# Reading a designed interface on the cyanovirin-N domain protein of *Ceratodon purpureus*, edit by edit

The target is a cyanovirin-N domain-containing protein from *Ceratodon purpureus*.

Target: MAHQSSAHAAYTAATVLCTFALLFSFAKADCGGFALTCDGISVSAQGGLSCICGNGQGGFNRASLNLNSYIGNTNGNLVDGAGFASSCSNIRWYQLGTANQGVAAECKKIDGSVGSTTLYNVQRRVVNSSGNLVFNNCRRRSLLEAVDAGAVAGRKMLSM

Starting binder, a 94-residue minibinder: NNEKKKRKLLEELFDFLYKAFYPEILSLYKEISKNSKNKELAKSIFKDFKDDAKNRKKAMEEAKSIEDMIENILFFVVKSLSLIGMLKYLKKKQ

The predicted pose of the binder on its target:
Amino acid sequence: MAHQSSAHAAYTAATVLCTFALLFSFAKADCGGFALTCDGISVSAQGGLSCICGNGQGGFNRASLNLNSYIGNTNGNLVDGAGFASSCSNIRWYQLGTANQGVAAECKKIDGSVGSTTLYNVQRRVVNSSGNLVFNNCRRRSLLEAVDAGAVAGRKMLSM
Amino acid sequence: NNEKKKRKLLEELFDFLYKAFYPEILSLYKEISKNSKNKELAKSIFKDFKDDAKNRKKAMEEAKSIEDMIENILFFVVKSLSLIGMLKYLKKKQ
Repeated sequence: MAHQSSAHAAYTAATVLCTFALLFSFAKADCGGFALTCDGISVSAQGGLSCICGNGQGGFNRASLNLNSYIGNTNGNLVDGAGFASSCSNIRWYQLGTANQGVAAECKKIDGSVGSTTLYNVQRRVVNSSGNLVFNNCRRRSLLEAVDAGAVAGRKMLSM
Repeated sequence: NNEKKKRKLLEELFDFLYKAFYPEILSLYKEISKNSKNKELAKSIFKDFKDDAKNRKKAMEEAKSIEDMIENILFFVVKSLSLIGMLKYLKKKQ
């Protein structure tokens, strides 16, 4: 009885907090964040990112993105660019927390030797757009976009 | 002092939410694990929930401001509800 009452109260609080989190997130200058609403993340030897993502409508979608189109190798370091998979080995997903996760690999340097482990934070660059993965589609969000999103969320809460 | 009281309340709020989410996630994970089709994905989701909770709690203990503590609670809630939703989706698809 007390446990059930506490669980109901917690989920009520969670619903309110989730609404604030969405409004709060729109106010921050953040260009990625897919791993907040996606899980089951893997990356292939060819740089293919795969996961299951929420679609914003209560459903989920198996999503993929070819990171080889967006990540390159400059002298043994993973950087913005393209083509990293052809000159990097041991391509794998690293996770040091929700906000710090992405590709780890060992990549060829200009001198032909293989560099030490290099990391690329994919969480900061990939967004879940309605169940689809999009690489760095965001710029610094404008105040207008944040206000519009807050207004829509507010009207939706009031209509419930 | 006032900040010390606020930090204590926020840590209690986090623990309250964790204690509510954990049994539901565990129950969903166990039910999905009866079917091998999605067992490994459900295991990964359960691990991600536990890891996020651990990382958020540590970040709150080390936070320099009340605003940082609140941010960790908000993102923990968003992530936790997303993981619960994923597990419910996987259960429905079995």

Every structure and every binding outcome described here was computed; none was measured in a laboratory.

## M86F

Against the starting design, the M86F variant was predicted to lose on affinity, and by a large margin. M86 sits in the binder's third helix, where its flexible, greasy side chain lay against the target's C38, D39, I52 and F60. With phenylalanine there, the model did not settle on a placement it could trust, so no new contacts can be read. One plausible reason is shape: a rigid ring cannot adapt to its surroundings the way methionine's slim chain can. The starting design stayed the working design.

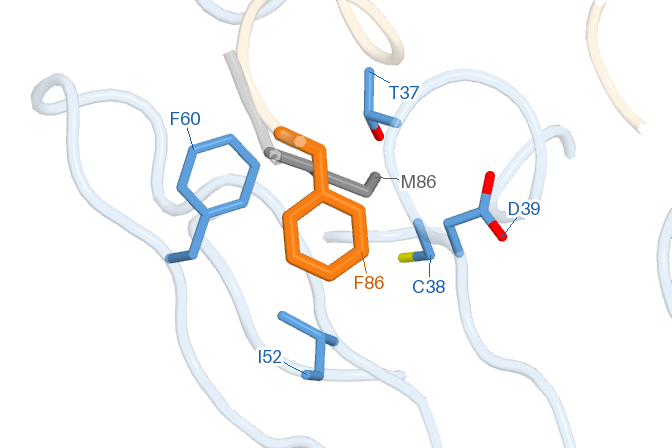
Close-up of M86F, with the old side chain in gray, the new one in orange and the target's T37, C38, D39, I52 and F60 in blue. Dashes in these pictures mark polar contacts in a single prediction; only those that persist from model to model count as bonds in the text.

## N55D

With N55D present, the binder's hold on the target was predicted to tighten, by a plain margin. Residue 55 is in the binder's second helix, at the edge of the interface. The asparagine made only glancing contact with the target's G97, and the aspartate did little more, grazing G97 and T98. The edit swaps a neutral polar group for a negative charge of nearly the same size.

Other changes appeared further away. The binder's E71 gained an H-bond to the backbone of the target's K28, and L74 exchanged its contact with L17 for contacts with C18 and V147. F21 and L81 both lost touch with A14. The local contacts are too slight to explain the gain. N55D was carried forward.

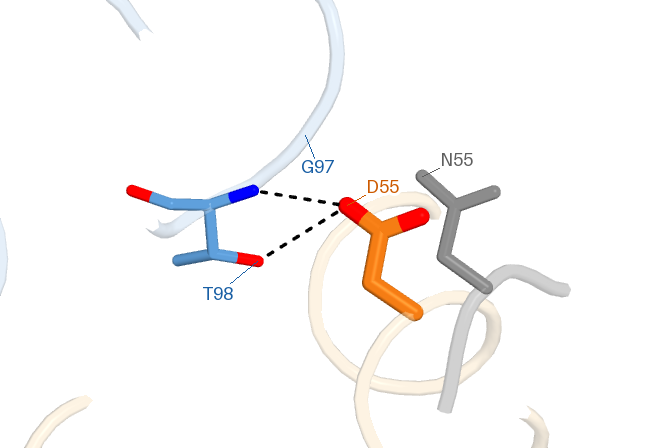
Close-up of N55D beside the target's G97 and T98.

## M86L

For binding to the target, M86L was predicted to be beneficial, with a large gain. This was a second edit at the third-helix position next to C38, D39, I52 and F60. Leucine kept only the contact with the target's F60, and the binder's D48 no longer lay against D39.

The contact list therefore got shorter while the prediction got much better, so counting neighbors does not explain the result. Leucine is still greasy, as a neighbor of F60 should be, and it is less floppy than methionine, so it may lose less freedom on binding. That is an inference, not something the contacts show. The working design now carried N55D and M86L.

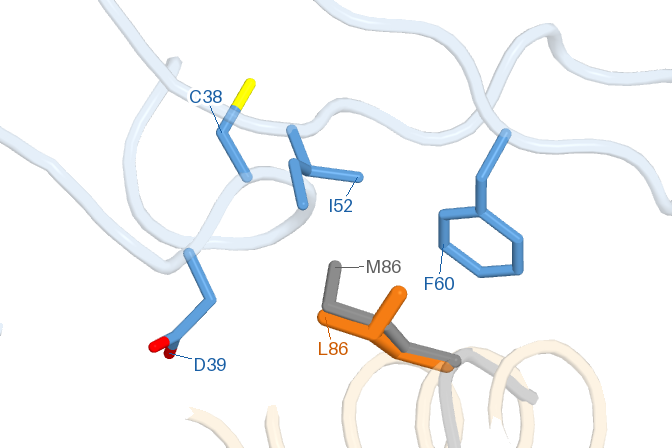
Close-up of M86L, with the target's C38, D39, I52 and F60.

## D52Y

Against the working design, the D52Y variant was predicted to lose heavily on affinity. D52 is in the binder's second helix, where its short acidic side chain made an H-bond to the target's T98. Tyrosine replaced that bond with broader contact against T98 and L36. The binder's V78 also picked up L36, while I45 lost its contact with D39.

The variant touched more of the target near this site, yet scored far lower. Probably the large ring was a poor trade for a compact polar group that already had a partner in T98. The edit was dropped.

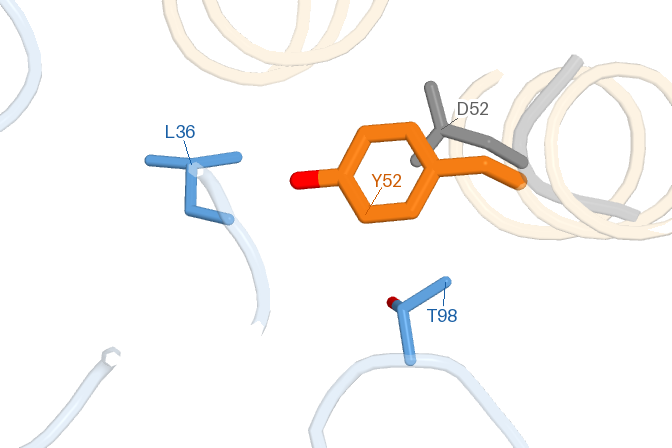
Close-up of D52Y near the target's L36 and T98.

## Y89F

With Y89F present, the binder's hold on the target was predicted to stay about the same. Y89 lies near the end of the third helix, with its ring against the target's F60. Phenylalanine has the same ring without the hydroxyl, and it kept the same contact. The likely reading is that the hydroxyl contributed little here, since removing it changed neither the contact nor the outcome. With no gain to bank, the working design kept its tyrosine.

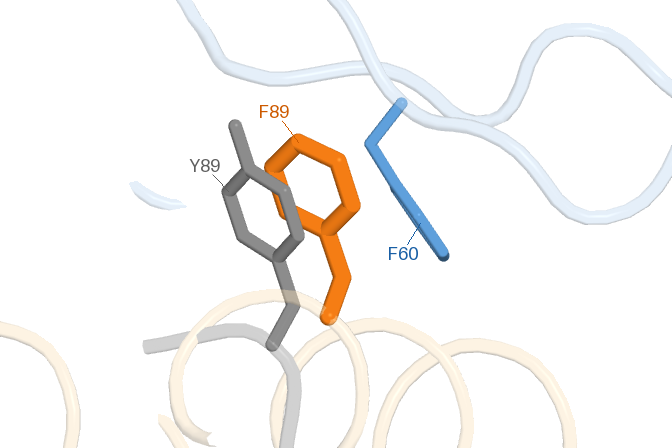
Close-up of Y89F against the target's F60.

## L17E

For binding to the target, L17E was predicted to be strongly detrimental. The binder's L17 is in the first helix and rested on A10, in a helix of the target lined with small, greasy residues. Glutamate found no lasting contact there. The binder also shifted in its predicted pose: F16 lost both A9 and A10, and although S82 gained an H-bond to the backbone of L36, that did not make up for the damage.

The simplest inference is that a charged side chain is costly beside an alanine surface that offers it no charged or polar partner. Leucine stayed.

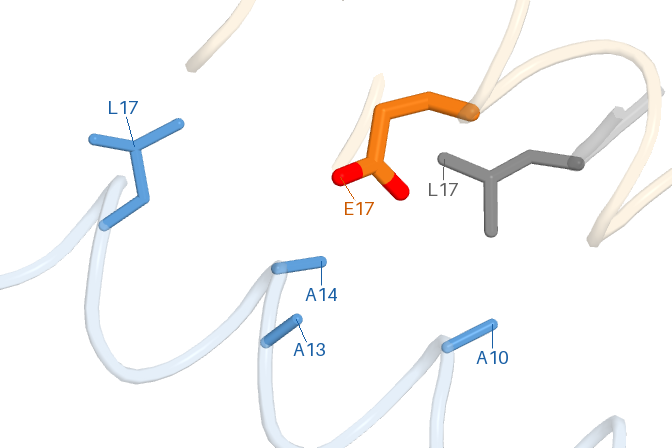
Close-up of L17E, with the target's A10, A13, A14 and L17.

## L9E/D52Y

Against the working design, the L9E/D52Y variant was predicted to lose on affinity by a wide margin. L9, in the first helix, had no steady contact with the target, and neither did the glutamate that replaced it. At position 52, the aspartate's H-bond to T98 again gave way to a tyrosine lying against that same residue.

D52Y had already been predicted to do great harm on its own in this same working design, which is enough to account for the result. What L9E added, if anything, cannot be separated out. Neither edit was kept.

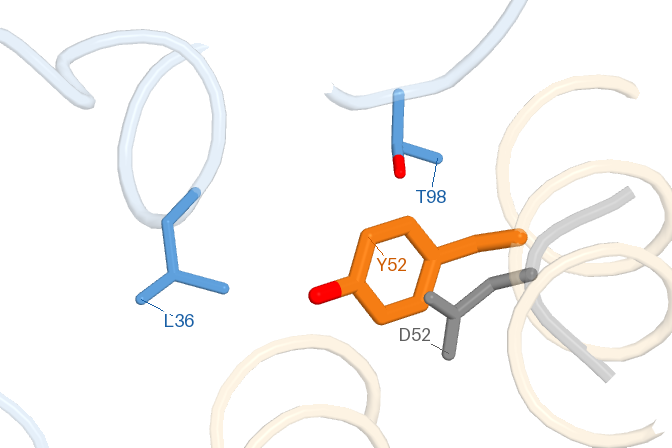
Close-up of D52Y, from the L9E/D52Y variant, near the target's L36 and T98.

## K5E/F21W

With K5E and F21W present together, the binder's hold on the target was predicted to tighten, by a plain margin. Both edits are in the first helix. K5 had no steady contact with the target, and E5 had none either. F21 had been resting on the target's Y11; the tryptophan that replaced it reached A10, Y11 and A14. Elsewhere, S82 lost its contact with T37.

Tryptophan's larger aromatic surface suits a patch made of a tyrosine and two small alanines, and may well have helped. Still, the edits were made together, so the gain belongs to the pair. Both joined N55D and M86L in the working design.

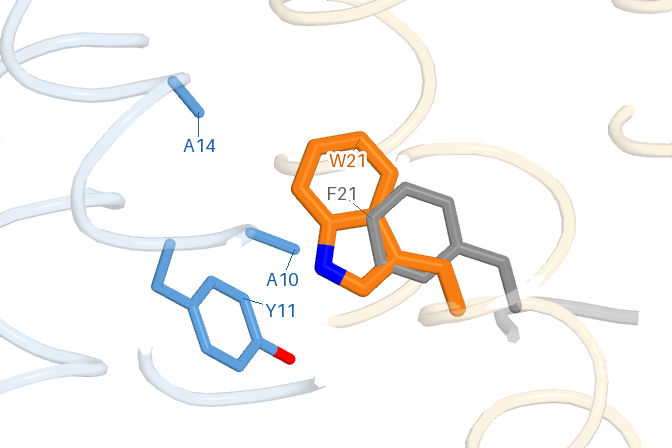
Close-up of F21W, from the K5E/F21W variant, with the target's A10, Y11 and A14.

## Y89I

For binding to the target, Y89I was predicted to be strongly detrimental. This returned to the third-helix position whose ring lies against F60. Isoleucine is greasy but has no ring, and the model gave no placement reliable enough to read contacts from.

Set beside Y89F, which left the prediction about level, this suggests that the aromatic ring is what matters at position 89. Greasiness alone did not replace it. Tyrosine stayed.

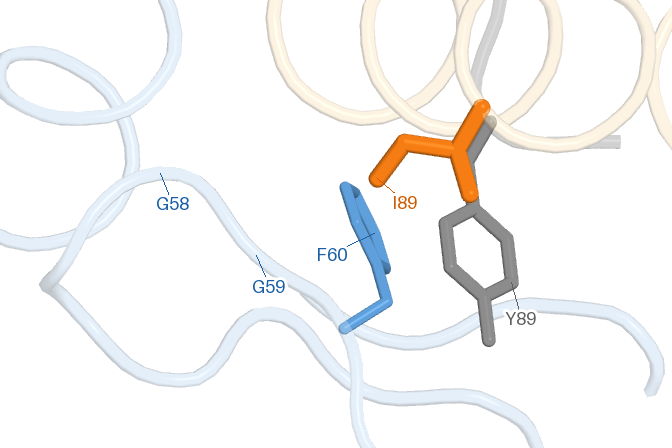
Close-up of Y89I near the target's G58, G59 and F60.

## D55G/L86K

Against the working design, the D55G/L86K variant was predicted to lose by a large margin. D55, in the second helix, had been grazing L96, G97 and T98. L86, in the third helix, had been set against I52 and F60. With both replaced, the predicted complex was too uncertain for either new residue's contacts to be trusted.

Lysine puts a positive charge where a greasy side chain had met two greasy target residues, and glycine tends to loosen a helix. Either could have done the harm, and this variant cannot say which. Both edits were discarded.

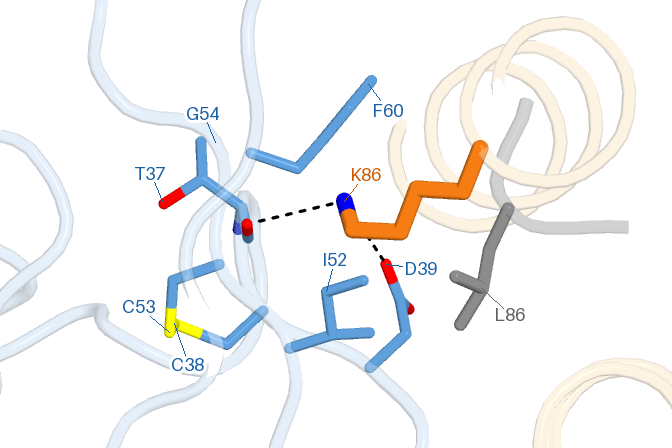
Close-up of L86K, from the D55G/L86K variant, with the target's T37, C38, D39, I52, C53, G54 and F60.

## K79Q

With K79Q present, the binder's hold on the target was predicted to loosen severely. K79, in the third helix, did several jobs at once: its side chain made H-bonds to the backbone of the target's A35 and C38, formed a salt bridge with D39 and lay along L36. Glutamine is polar but uncharged, and shorter. No dependable pose emerged for it.

The loss of positive charge next to D39 is a likely part of the explanation, since glutamine cannot form that salt bridge. Lysine stayed.

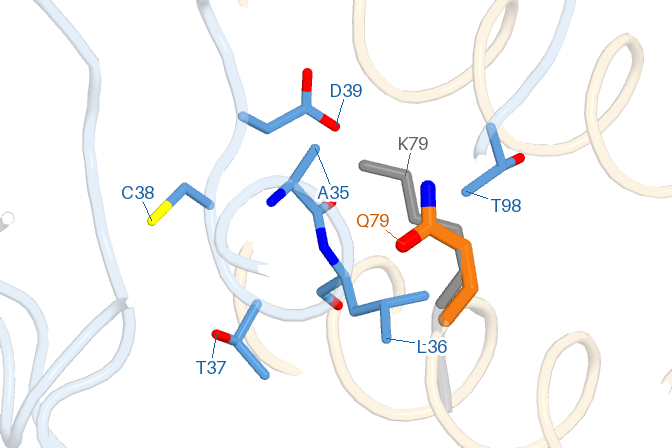
Close-up of K79Q, with the target's A35, L36, T37, C38, D39 and T98.

## L81R/L86I

For binding to the target, the L81R/L86I pair was predicted to be detrimental, by a plain rather than a large margin. Both positions are in the third helix. L81 had touched Y11, G150 and G154; arginine kept Y11, adding an H-bond to it, but lost both glycines. At position 86, isoleucine touched C38 and D39 as well as the I52 and F60 that leucine had reached.

The effects spread further. W21 lost Y11 and A14, and E24 lost its H-bond to Y11, while E71 gained a salt bridge with K28 and L74 gained L143. Perhaps the bulky, charged arginine disturbed the crowd around Y11, but the two edits were never separated. The working design was unchanged.

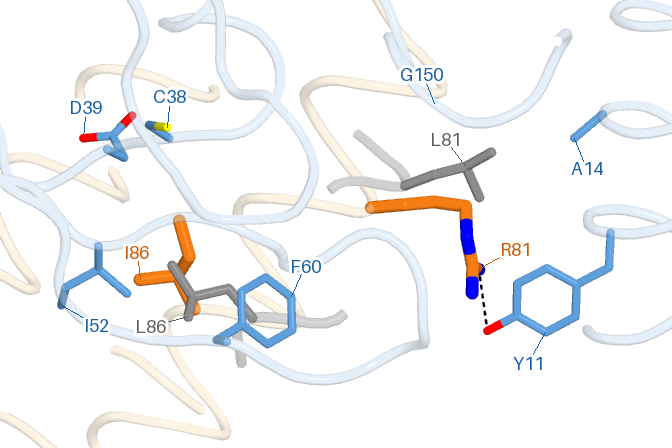
Close-up of L81R/L86I, with the target's Y11, A14, C38, D39, I52, F60 and G150.

## A20L

Against the working design, the A20L variant was predicted to lose on affinity, by a plain margin. A20 is a small residue in the first helix that sat against the target's S6. The larger leucine had no steady contact, and the whole pose moved. F16 lost A9, while L17 and W21 both lost A10; the only gain was S82 touching T37.

It seems likely that leucine was too big for a place where alanine let the helix sit close. Alanine was retained.

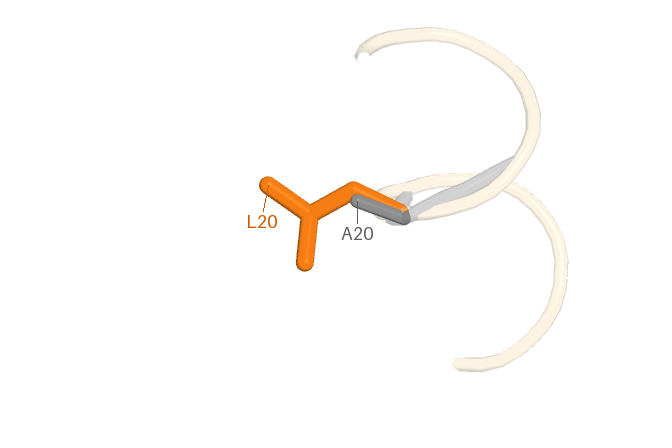
Close-up of A20L, with the old binder laid onto the new pose and no target residue near enough to be drawn.

## E24D

With E24D present, the binder's hold on the target was predicted to stay about the same. E24, in the first helix, made an H-bond to the target's Y11 and lay against it. Aspartate carries the same charge on a shorter side chain, and it only brushed H3, A7 and Y11.

The contacts weakened without a matching drop in the prediction. Keeping the negative charge may have been enough, though the contacts do not prove it. Glutamate remained in the working design.

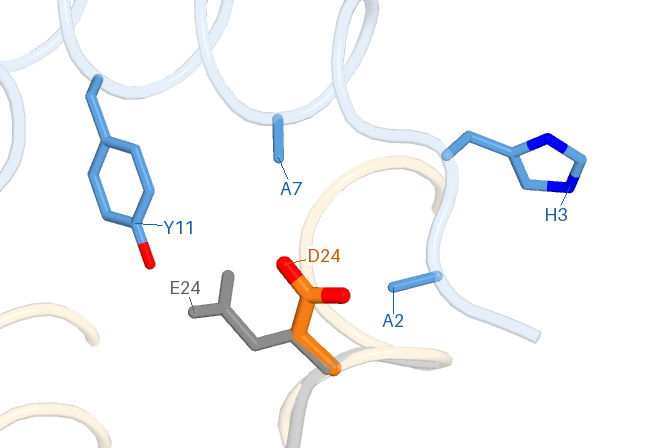
Close-up of E24D, with the target's A2, H3, A7 and Y11.

## K79F

For binding to the target, K79F was predicted to be strongly detrimental. Phenylalanine might have kept some greasy contact with L36, but it can neither form the salt bridge with D39 nor make side-chain H-bonds to the backbone of A35 and C38. The model offered no trustworthy pose.

K79Q and K79F failed to the same large degree in prediction, one polar and the other greasy. What both lack is lysine's positive charge. Lysine stayed once more.

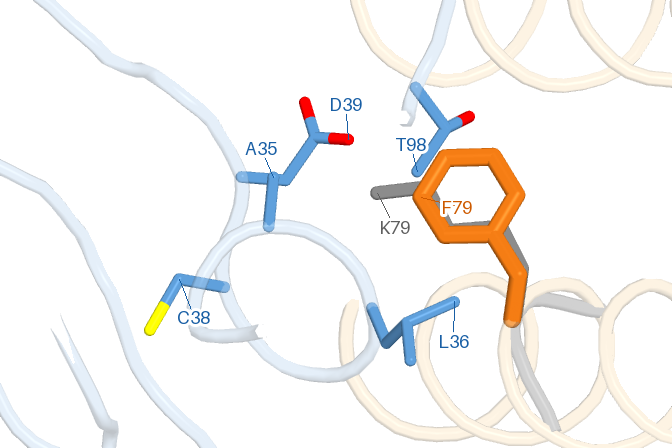
Close-up of K79F, with the variant laid onto the earlier design's pose and the target's A35, L36, C38, D39 and T98 drawn.

## E24L

Against the working design, the E24L variant was predicted to lose on affinity by a large margin. Leucine is similar in size to glutamate but has no charge and cannot H-bond through its side chain. It lost Y11 and found no steady contact in its place. W21 also lost Y11, and L74 lost C18 and V147; a new H-bond from Y89 to the backbone of F60 did not compensate.

Together with the level result for E24D, this suggests that an acidic group matters more here than exact length. Glutamate stayed.

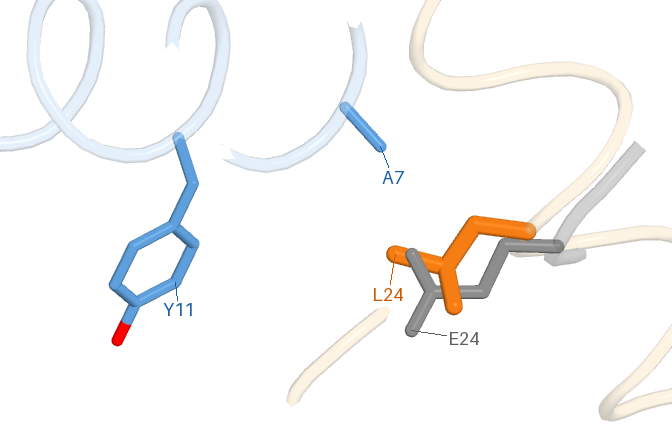
Close-up of E24L near the target's A7 and Y11.

## D52L

With D52L present, the binder's hold on the target was predicted to loosen, by a plain margin. The aspartate's H-bond to T98 disappeared, and leucine merely skimmed that residue. Nearby contacts were reshuffled: F75 gained T98 and A99 but lost L143, K79 gained a contact with A35, and L74 lost C18 and V147.

Leucine, which cannot H-bond through its side chain, was a poor substitute for aspartate beside T98, as tyrosine had been. The aspartate was kept.

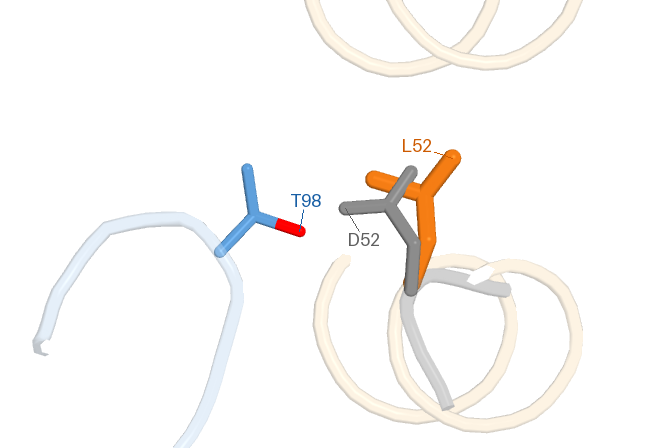
Close-up of D52L beside the target's T98.

## The best design

The best design overall was the one carrying N55D, M86L, K5E and F21W. It was predicted to bind far better than the starting design, with a confidently modeled interface.

Final binder: NNEKEKRKLLEELFDFLYKAWYPEILSLYKEISKNSKNKELAKSIFKDFKDDAKDRKKAMEEAKSIEDMIENILFFVVKSLSLIGLLKYLKKKQ

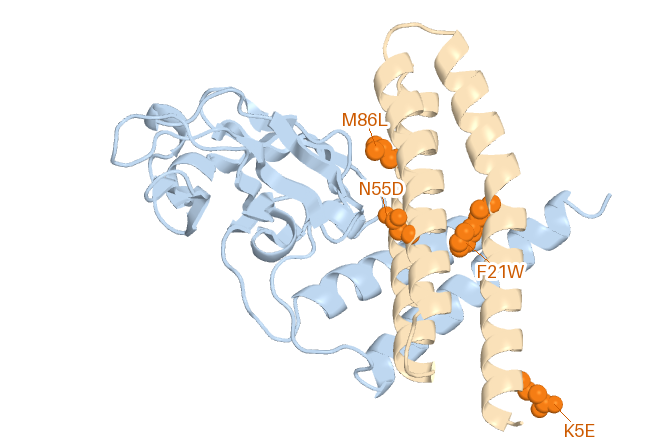
The whole final complex, with the target in pale blue, the binder in pale orange and the side chains that differ from the start shown as orange spheres.

## What this target wants from a binder

The predictions favor a binder that meets the target's alanine-rich helix with a close, greasy first helix. Position 17 should stay greasy, since a charge there was predicted to be very costly, and position 20 should stay small. At 21, tryptophan is a good choice beside A10, Y11 and A14, though its benefit was only seen together with K5E. Position 24 wants an acid near Y11: glutamate and aspartate came out level, while leucine did badly.

On the second helix, position 52 favors aspartate, with its H-bond to T98; neither a large ring nor a plain greasy side chain replaced it. Aspartate is also preferred to asparagine at 55, for reasons the contacts leave open.

The third helix carries the most demanding position, 79. Lysine meets D39, L36 and the backbone of A35 and C38 there, and both replacements were predicted to fail badly. Position 86 favors leucine over methionine, while phenylalanine did poorly; lysine and isoleucine appeared only in losing pairs, so their own effects remain uncertain. Position 89 needs an aromatic ring against F60, with or without the hydroxyl. Leucine at 81 is the safer choice, but arginine was never tested there alone.

The main things to avoid are charges facing the alanine surface, extra bulk where the helices sit close, and the loss of a polar or charged group that already has a partner. More contacts did not reliably mean a better prediction: M86L gained with fewer, and D52Y lost while covering more of the target around its site.